# Notebook: fitting a nanobody to a mixed polar and greasy site on an Oligoflexus DUF2171 protein

The target is a DUF2171 domain-containing protein from Oligoflexus, and the binder is a nanobody. The site joins pieces of helix and strand to a long loop near the chain's end. Aliphatic side chains, prolines, histidines, charged groups and exposed backbone lie close together, so a binder must bury grease without leaving polar groups unsatisfied. The effect of each sequence change is inferred from how a structure-prediction model rates the interface; structures and outcomes alike are computed, not measured.

Numbering runs sequentially along each chain. Every edit is in the binder and is compared with the reference, the best design so far.

Target sequence: MAMDLALIKPNLLVQAKGTGPVPGLQGITVGSVDAVDGPFVKLRNNNGKNGGHYHWIHLDCVDYADDKAIYLKLTENEFRTVRLDTQPLHDH

Starting binder, the first reference: QVQLVESGGGLVQPGGRLRLSCAASGFTGEIKYVQWYRQSPGTERELVAAILIGLGITDYGDSVKGRFTISRDNAKTTVYLEMNSLKPEDTATYYCSALTSTGNYWGRGTQVTVSS

Backbone model:
């Protein structure tokens, strides 16, 4: 199911799935969108620091988006496991 | 100590096939994303294929889509590039790279030559 890349806009929150069976579960914010970068979304971390605190997640990990956030198919733990911590295409 | 070693290159006729391997050893961090690039003399490096190790998600360059397949072994320490329907335009040195939790690494390359 292909997602419309135009919906992935800068500054949207990036939300991973919650981890419990608790009724009313909400996503866990893992960062915000910086840009689409090839087949990846580049994220700023939760505290907004620049200069080496970017992450990349593959676009196939995005479930859907609205005007506030993109929502991942991943839990927070899965996000931390699969995210890239360096830019994937070239040595800088 | 940390090494990526490409193998499986060689001389093959057009329409032929080859299987490249990228073997990783000595890594202390988790390998997350492996890419194959290729480069001919006088050209820029071209992304050929990539695999996100944990999820098995693959991506391909347009010029090889449908002809090349990237995959990984169960231990996730070796990545393969199956190259079918080879063309003279595929002649290049093929490099693998690995993005890990601790940094980026490149192999030294393996030569593929497609010539009649």
């Amino acid at each position: 199911m292909a997602m419309d890349l135009a919906l992935i806009k800068p500054n949207l929150l990036v939300q991973a799935k919650g981890t419990g069976p608790v009724p009313g579960l909400q996503g866990i914010t893992v960062g915000s969108v910086d840009a689409v970068d090839g087949p990846f979304v580049k994220l700023r971390n939760n505290n907004g620091k620049n200069g080496g605190h970017y992450h990349w997640i593959h676009l196939d990990c995005v479930d859907y988006a609205d005007d506030k956030a993109i929502y991942l198919k991943l839990t927070e733990n899965e996000f931390r496991t699969v995210r890239l911590d360096t830019q994937p295409l070239h040595d800088h | 100590q940390v090494q990526l070693v490409e193998s499986g290159g060689g001389l093959v006729q057009p329409g032929g096939r080859l299987r490249l391997s990228c073997a990783a050893s000595g890594f202390t961090g988790e390998i997350k994303y492996v890419q194959w690039y290729r480069q001919s003399p006088g050209t820029e490096r071209e992304l050929v294929a990539a695999i996100l190790i944990g999820l098995g998600i693959t991506d391909y360059g347009d010029s090889v889509k449908g002809r090349f397949t990237i995959s990984r072994d169960n231990a996730k320490t070796t990545v393969y590039l199956e190259m079918n329907s080879l063309k003279p335009e595929d002649t290049a040195t093929y490099y693998c790279s690995a993005l890990t939790s601790t940094g980026n690494y490149w192999g030294r390359g393996t030569q593929v030559t497609v010539s009649s």

## 1. Gln35Tyr

Gln35 sits in CDR1 and makes only slight contact with target Leu89. The edit replaces a polar amide with a larger aromatic ring.

The verdict on Gln35Tyr is reduced binding, as predicted. The model no longer settles on a dependable placement for the binder. The ring's extra bulk is a likely cause. The reference stays.

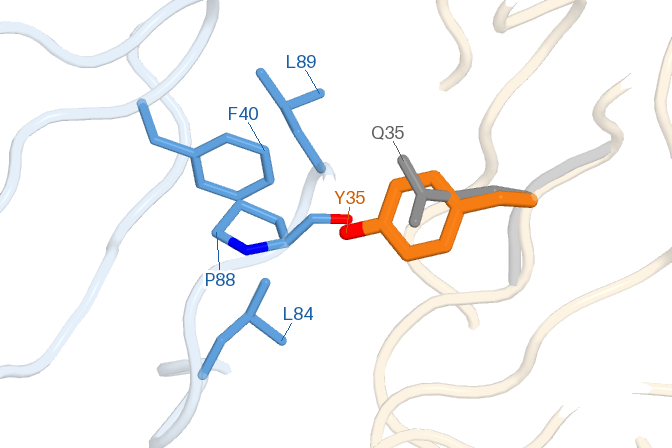
Gln35Tyr laid onto the earlier design's pose, with the old side chain gray, the new one orange and target Phe40, Leu84, Pro88 and Leu89 blue. In every panel, a dashed line is a polar contact in that particular model; a bond that most other predictions lack is treated as absent in the text.

## 2. Leu99Asp

Leu99, in CDR3, packs against target Leu84, Thr86 and Pro88. The edit exchanges its aliphatic side chain for a shorter, charged one.

In this binder, Leu99Asp is predicted not to alter binding appreciably. Asp99 keeps only light contact with Leu84 and Pro88. The lost packing would suggest a penalty, so the contacts don't explain the parity. The reference stays.

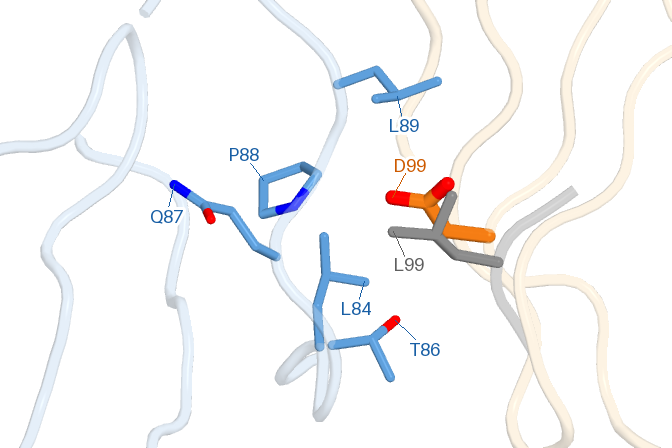
Leu99Asp in close-up, with target Leu84, Thr86, Gln87, Pro88 and Leu89.

## 3. Tyr33His + Asp59His

Tyr33 in CDR1 packs on target Phe40, Leu84 and Pro88. Asp59 in CDR2 packs on Pro39 and hydrogen-bonds to His58. Both become histidine.

Variant Tyr33His + Asp59His -> predicted affinity loss. No reliable interface is modelled. The pair removes a large aromatic ring and an acid together, and the result can't be divided between them. The reference stays.

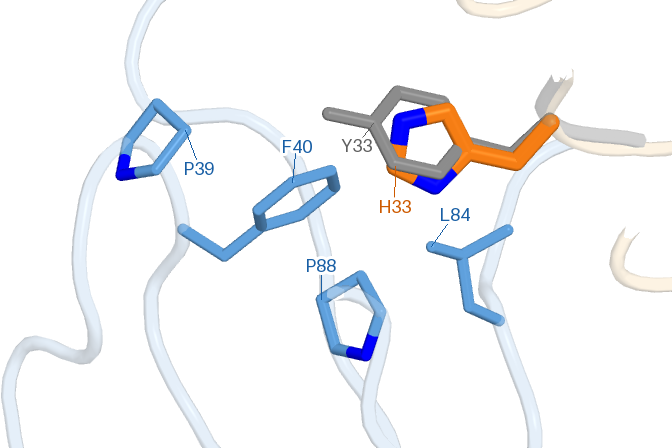
Tyr33His laid onto the earlier design's pose, with target Pro39, Phe40, Leu84 and Pro88.

## 4. Asp59Thr

Here Asp59 changes alone, giving up its contacts with target Pro39 and His58 for a small, neutral, still polar side chain.

Predicted affinity for the target after Asp59Thr: reduced. The binder's placement becomes uncertain. Threonine can hydrogen-bond but lacks the acid's negative charge, which may be what matters beside His58. The reference stays.

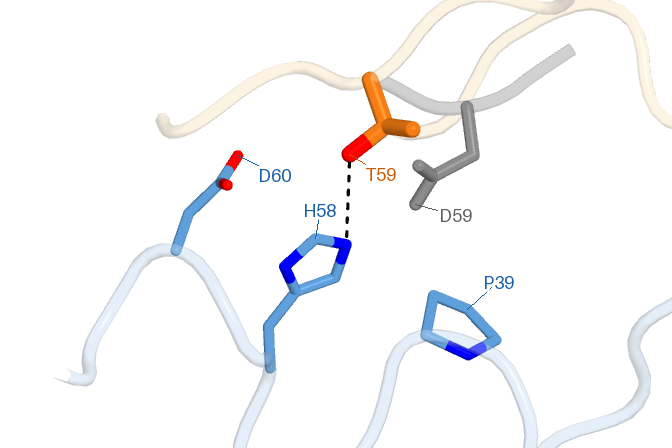
Asp59Thr in close-up, with target Pro39, His58 and Asp60.

## 5. Tyr33Val + Ile57Phe + Leu99Gln

Three contacts change at once. Tyr33 covers target Phe40, Leu84 and Pro88; Ile57, in CDR2, packs on His58 and Asp60; Leu99 lies on Leu84, Thr86 and Pro88.

The verdict on Tyr33Val + Ile57Phe + Leu99Gln is reduced binding, again a prediction. None of the three new side chains has a trustworthy position. Shape and polarity change across much of the interface, so no single edit can be blamed. The reference stays.

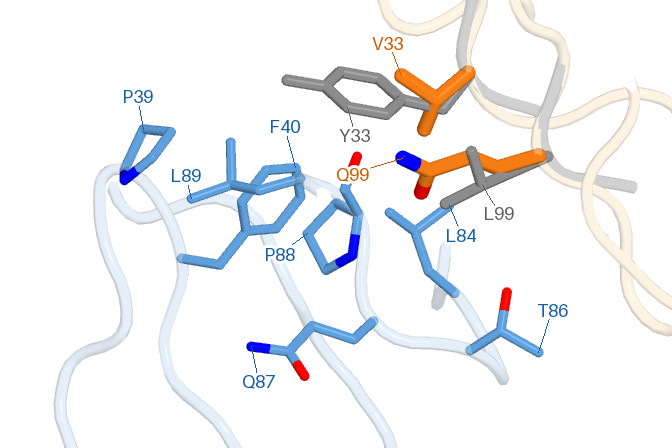
Tyr33Val and Leu99Gln laid onto the earlier design's pose, among target residues including Phe40, Leu84, Thr86, Pro88 and Leu89.

## 6. Leu55Lys

Leu55, in CDR2, packs on target Val82. Lysine is longer and carries a positive charge.

In this binder, Leu55Lys is predicted to reduce binding. The model finds no secure arrangement. A charged group is probably a poor partner for aliphatic Val82. The reference stays.

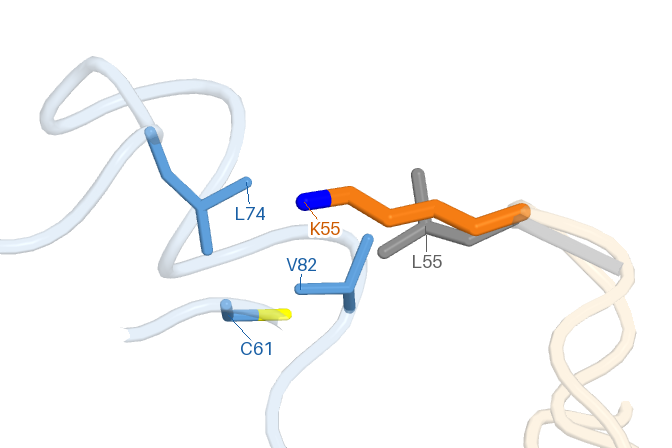
Leu55Lys laid onto the earlier design's pose, with target Cys61, Leu74 and Val82.

## 7. Asn104Asp

Asn104, in CDR3, only grazes target Gln87. The edit keeps nearly the same size but exchanges a neutral amide for an acid.

Variant Asn104Asp -> predicted affinity gain. Asp104 now packs on Thr86 and hydrogen-bonds to it, while the binder's Arg45 and Leu47 gain packing on Leu89 and His90. The new polar contact plausibly helps. This variant becomes the reference.

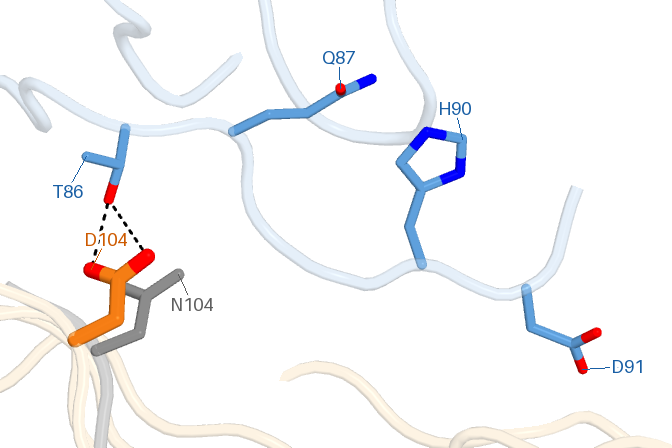
Asn104Asp in close-up, with target Thr86, Gln87, His90 and Asp91.

## 8. Gly54Ile

Gly54, in CDR2, has no steady contact with the target. Isoleucine gives the position a branched, greasy side chain.

Predicted affinity for the target after Gly54Ile: improved. Ile54 packs on Val82, though Arg45 loses its packing on Leu89. Added hydrophobic contact is the likely benefit. This variant becomes the reference.

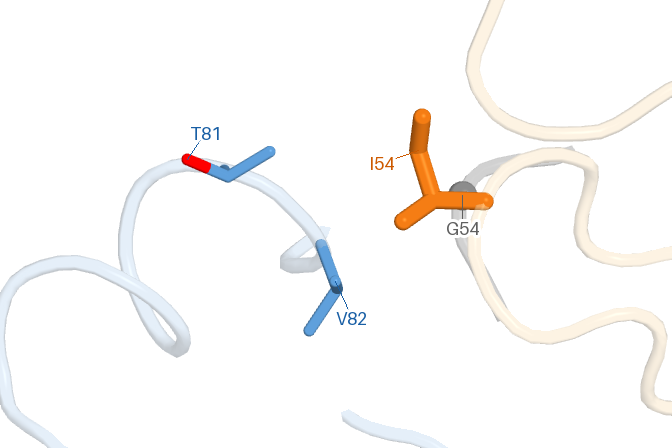
Gly54Ile in close-up, with target Thr81 and Val82.

## 9. Asp59Lys

In this reference, Asp59 packs on target Pro39 and His58 and hydrogen-bonds to His58. The edit reverses its charge.

The verdict on Asp59Lys is much reduced binding, by prediction. The interface is no longer modelled with any certainty. Losing the acid, as in the threonine variant, is the likely problem, here with a positive charge in its place. The reference stays.

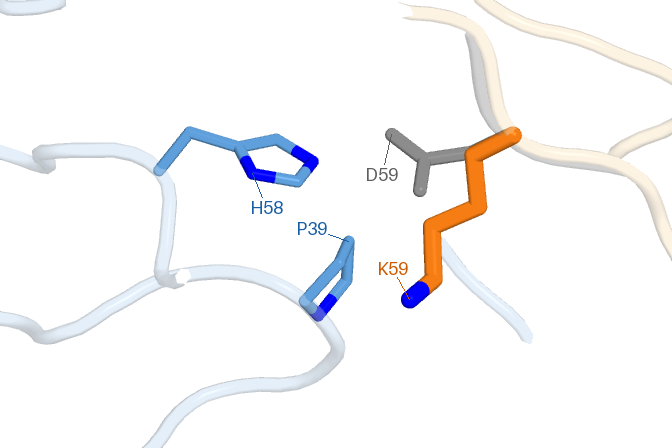
Asp59Lys laid onto the earlier design's pose, with target Pro39 and His58.

## 10. Asp59Met

The same acid, with the same contacts to target Pro39 and His58, is now replaced by a long, uncharged, hydrophobic side chain.

In this binder, Asp59Met is predicted to reduce binding strongly. Again no stable placement emerges. Methionine can offer grease to Pro39 but can't replace the acid's charge or its hydrogen bond to His58. The reference stays.

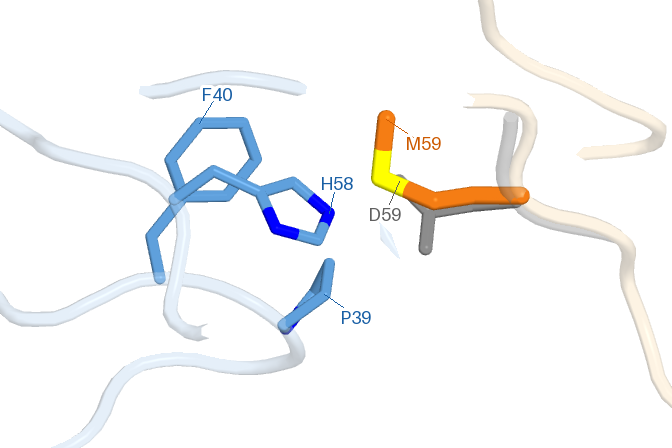
Asp59Met laid onto the earlier design's pose, with target Pro39, Phe40 and His58.

## 11. Thr28Ala + Gly29Asp + Leu52Thr

Thr28 and Gly29, in CDR1, have no steady target contact. Leu52, in CDR2, lightly touches target His58, Val82 and Leu84.

Variant Thr28Ala + Gly29Asp + Leu52Thr -> predicted affinity gain. Ala28 and Asp29 still make no steady contact, and Thr52 only brushes His58. The pose shifts: Ile54 reaches Thr81 and Leu99 packs on Leu84 and Thr86, while Lys32 loses hydrogen bonds to the backbone of Arg80 and Arg83, and Gln35 its packing on Pro88. These mixed changes don't show which edit helps. This variant becomes the reference.

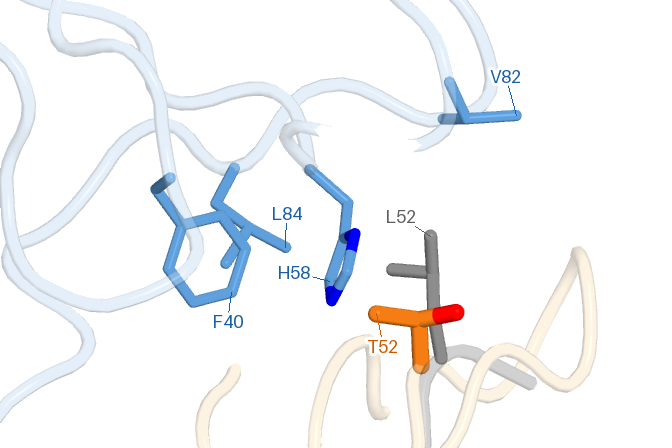
Leu52Thr in close-up, with target Phe40, His58, Val82 and Leu84.

## 12. Lys32Tyr + Tyr33Met

Lys32, in CDR1, hydrogen-bonds to the backbone of target Thr81 and packs on Leu84. Its neighbor Tyr33 packs on Phe40, Leu84 and Pro88.

Predicted affinity for the target after Lys32Tyr + Tyr33Met: greatly reduced. Neither new residue is placed with confidence. The pair removes a positive charge and an aromatic ring, and their shares can't be separated. The reference stays.

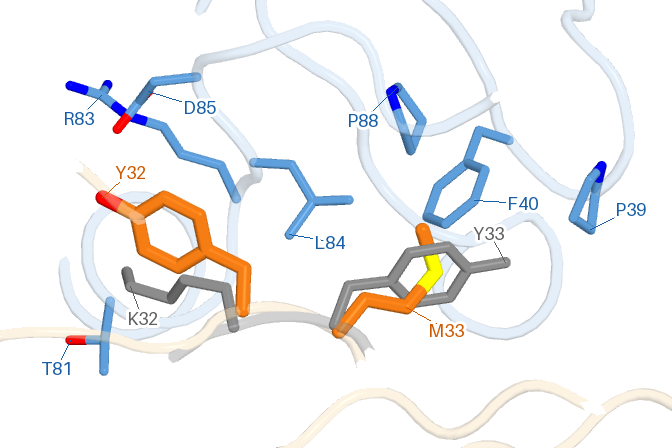
Lys32Tyr and Tyr33Met laid onto the earlier design's pose, among target residues including Phe40, Thr81, Leu84, Asp85 and Pro88.

## 13. Ile54Met

Ile54 packs on target Thr81 and Val82. Methionine is also hydrophobic, but unbranched and more flexible.

The verdict on Ile54Met is reduced binding, a modelled result. Met54 touches the same two residues only lightly. Lys32 gains a salt bridge with Asp85 and a hydrogen bond to the backbone of Arg83, but loses its bond to the backbone of Thr81; Leu99 and Thr100 also lose contacts, with Gln87 and Thr86. Looser packing by the flexible chain may be the cause. The reference stays.

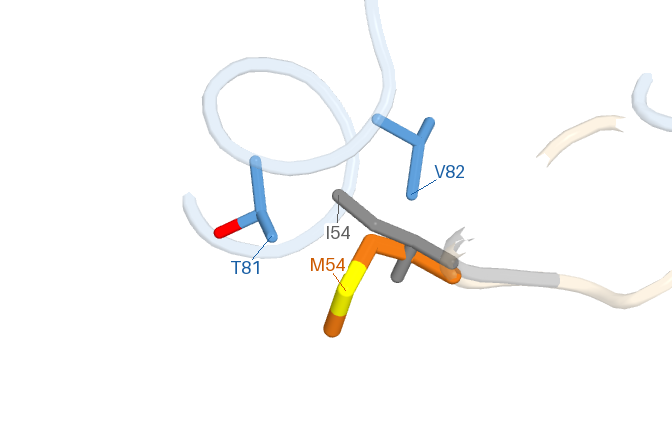
Ile54Met in close-up, with target Thr81 and Val82.

## 14. Lys32Glu

Lys32 changes alone here. It hydrogen-bonds to the backbone of target Thr81 and packs on Leu84; glutamate reverses its charge.

In this binder, Lys32Glu is predicted to reduce binding strongly. The modelled interface loses its certainty. A negative charge near the target's acidic Asp85 is probably unfavorable. The reference stays.

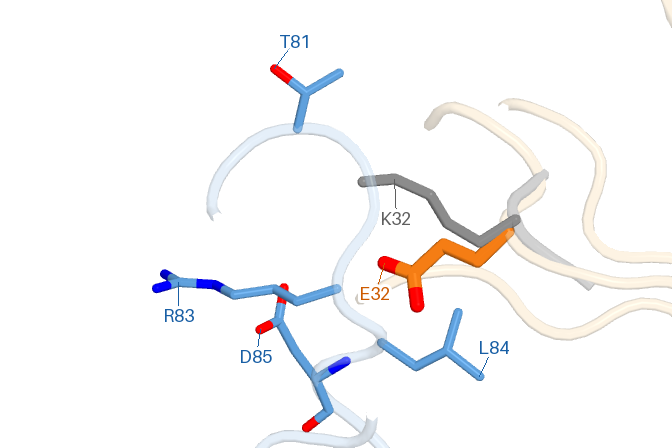
Lys32Glu laid onto the earlier design's pose, with target Thr81, Arg83, Leu84 and Asp85.

## 15. Ser97Asn + Asp104Ser

Both positions are in CDR3. Ser97 barely reaches target His90, while Asp104 now hydrogen-bonds to His90.

Variant Ser97Asn + Asp104Ser -> predicted affinity gain. Asn97 packs on Leu89, and Ser104 touches it lightly. Gln35 gains a hydrogen bond to the backbone of Leu89, Tyr37 packs there, and Lys32 bonds to the backbone of Arg83. In exchange, contacts from Lys32 to Leu84, Asp59 to His58 and Trp106 to His90 weaken or vanish. Better engagement of Leu89 may outweigh these losses, but the two edits aren't separated. This variant becomes the reference.

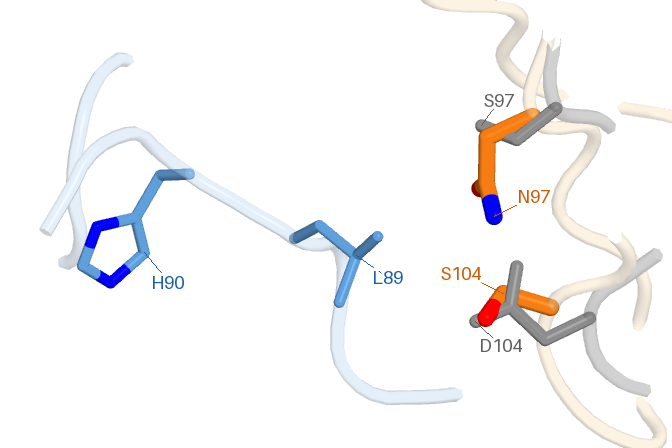
Ser97Asn and Asp104Ser in close-up, with target Leu89 and His90.

## 16. Ile57Ala + Thr100Ser + Ser101Gly

Ile57 packs on target His58 and Asp60. In CDR3, the backbone of Thr100 hydrogen-bonds to Thr86, which Ser101 barely touches.

Predicted affinity for the target after Ile57Ala + Thr100Ser + Ser101Gly: reduced. Ala57 keeps His58 but loses Asp60. Ser100 retains its backbone bond, Gly101 adds another to Thr86, and Lys32, Thr52 and Leu55 gain packing. The smaller side chain at 57 may cost contact, though the gains leave the overall loss poorly explained. The reference stays.

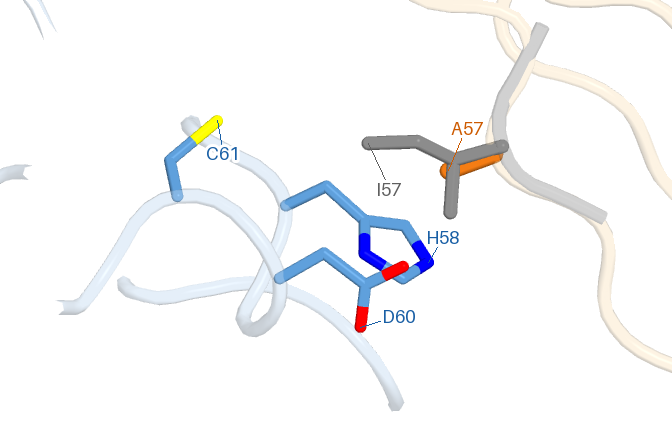
Ile57Ala in close-up, with target His58, Asp60 and Cys61.

## 17. Thr52His + Ile57Gln

Thr52 now packs on target Phe40, and Ile57 on His58 and Asp60. The edits bring in a larger ring and a polar amide.

The verdict on Thr52His + Ile57Gln is much reduced binding, as computed. Neither residue finds a credible position. Added bulk at 52 and lost grease at 57 are both possible causes. The reference stays.

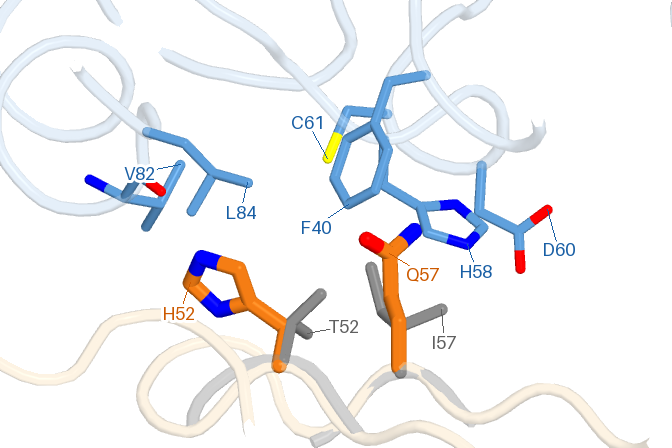
Thr52His and Ile57Gln laid onto the earlier design's pose, among target residues including Phe40, His58, Asp60 and Val82.

## 18. Leu55Gly + Leu99Val

Leu55 packs on target Val82, and Leu99 on Leu84, Thr86, Gln87 and Pro88. Both edits trim hydrophobic side chains, the first completely.

In this binder, Leu55Gly + Leu99Val is predicted to reduce binding strongly. The model can't place the interface securely. Less buried grease is a reasonable explanation, with the shares unknown. The reference stays.

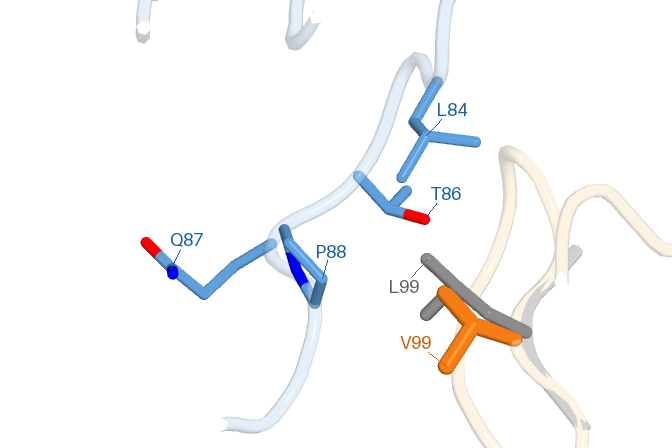
Leu99Val laid onto the earlier design's pose, with target Leu84, Thr86, Gln87 and Pro88.

## The best design

The overall best is the Ser97Asn + Asp104Ser variant, which also carries Thr28Ala, Gly29Asp, Leu52Thr and Gly54Ile. Its predicted binding is far better than the starting design's, with a confidently modelled interface.

Final binder sequence: QVQLVESGGGLVQPGGRLRLSCAASGFADEIKYVQWYRQSPGTERELVAAITIILGITDYGDSVKGRFTISRDNAKTTVYLEMNSLKPEDTATYYCNALTSTGSYWGRGTQVTVSS

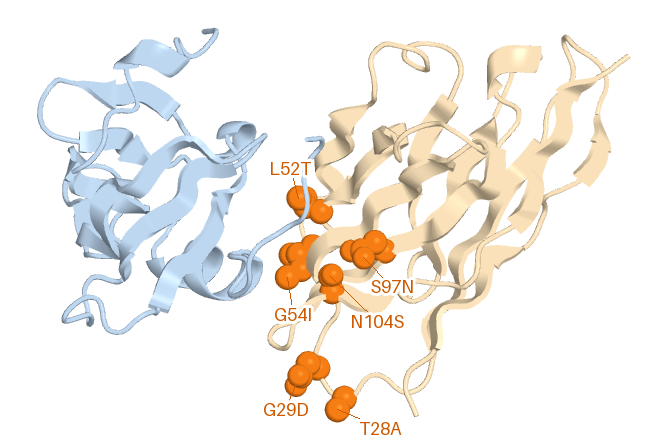
The whole final complex, target pale blue and binder pale orange, with side chains that differ from the start as orange spheres.

## What this target wants from a binder

The predictions favor an acid at 59, beside target Pro39 and His58: threonine, lysine and methionine each lose alone, and histidine loses in a pair. They also favor lysine at 32, where glutamate alone is very costly and tyrosine fails in a pair. Its bonds to the target's backbone suit this polar edge.

Around Thr81 and Val82, the site favors compact grease: isoleucine at 54 over glycine or methionine, and leucine at 55 over lysine. Tyr33 and Ile57 look valuable against Phe40, Leu84 and Pro88, and against His58 and Asp60, but every test of them included other edits.

Near Leu89, glutamine at 35 is favored over tyrosine, and Asn97 with Ser104 does well as a pair. Aspartate at 104 also improved on asparagine, so that position tolerates more than one polar answer. Position 99 remains open: aspartate matched leucine in the starting design, while glutamine and valine lost only in company.

What to avoid, on these predictions, is a negative charge at 32, a positive one at 55 or 59, and an aromatic ring at 35.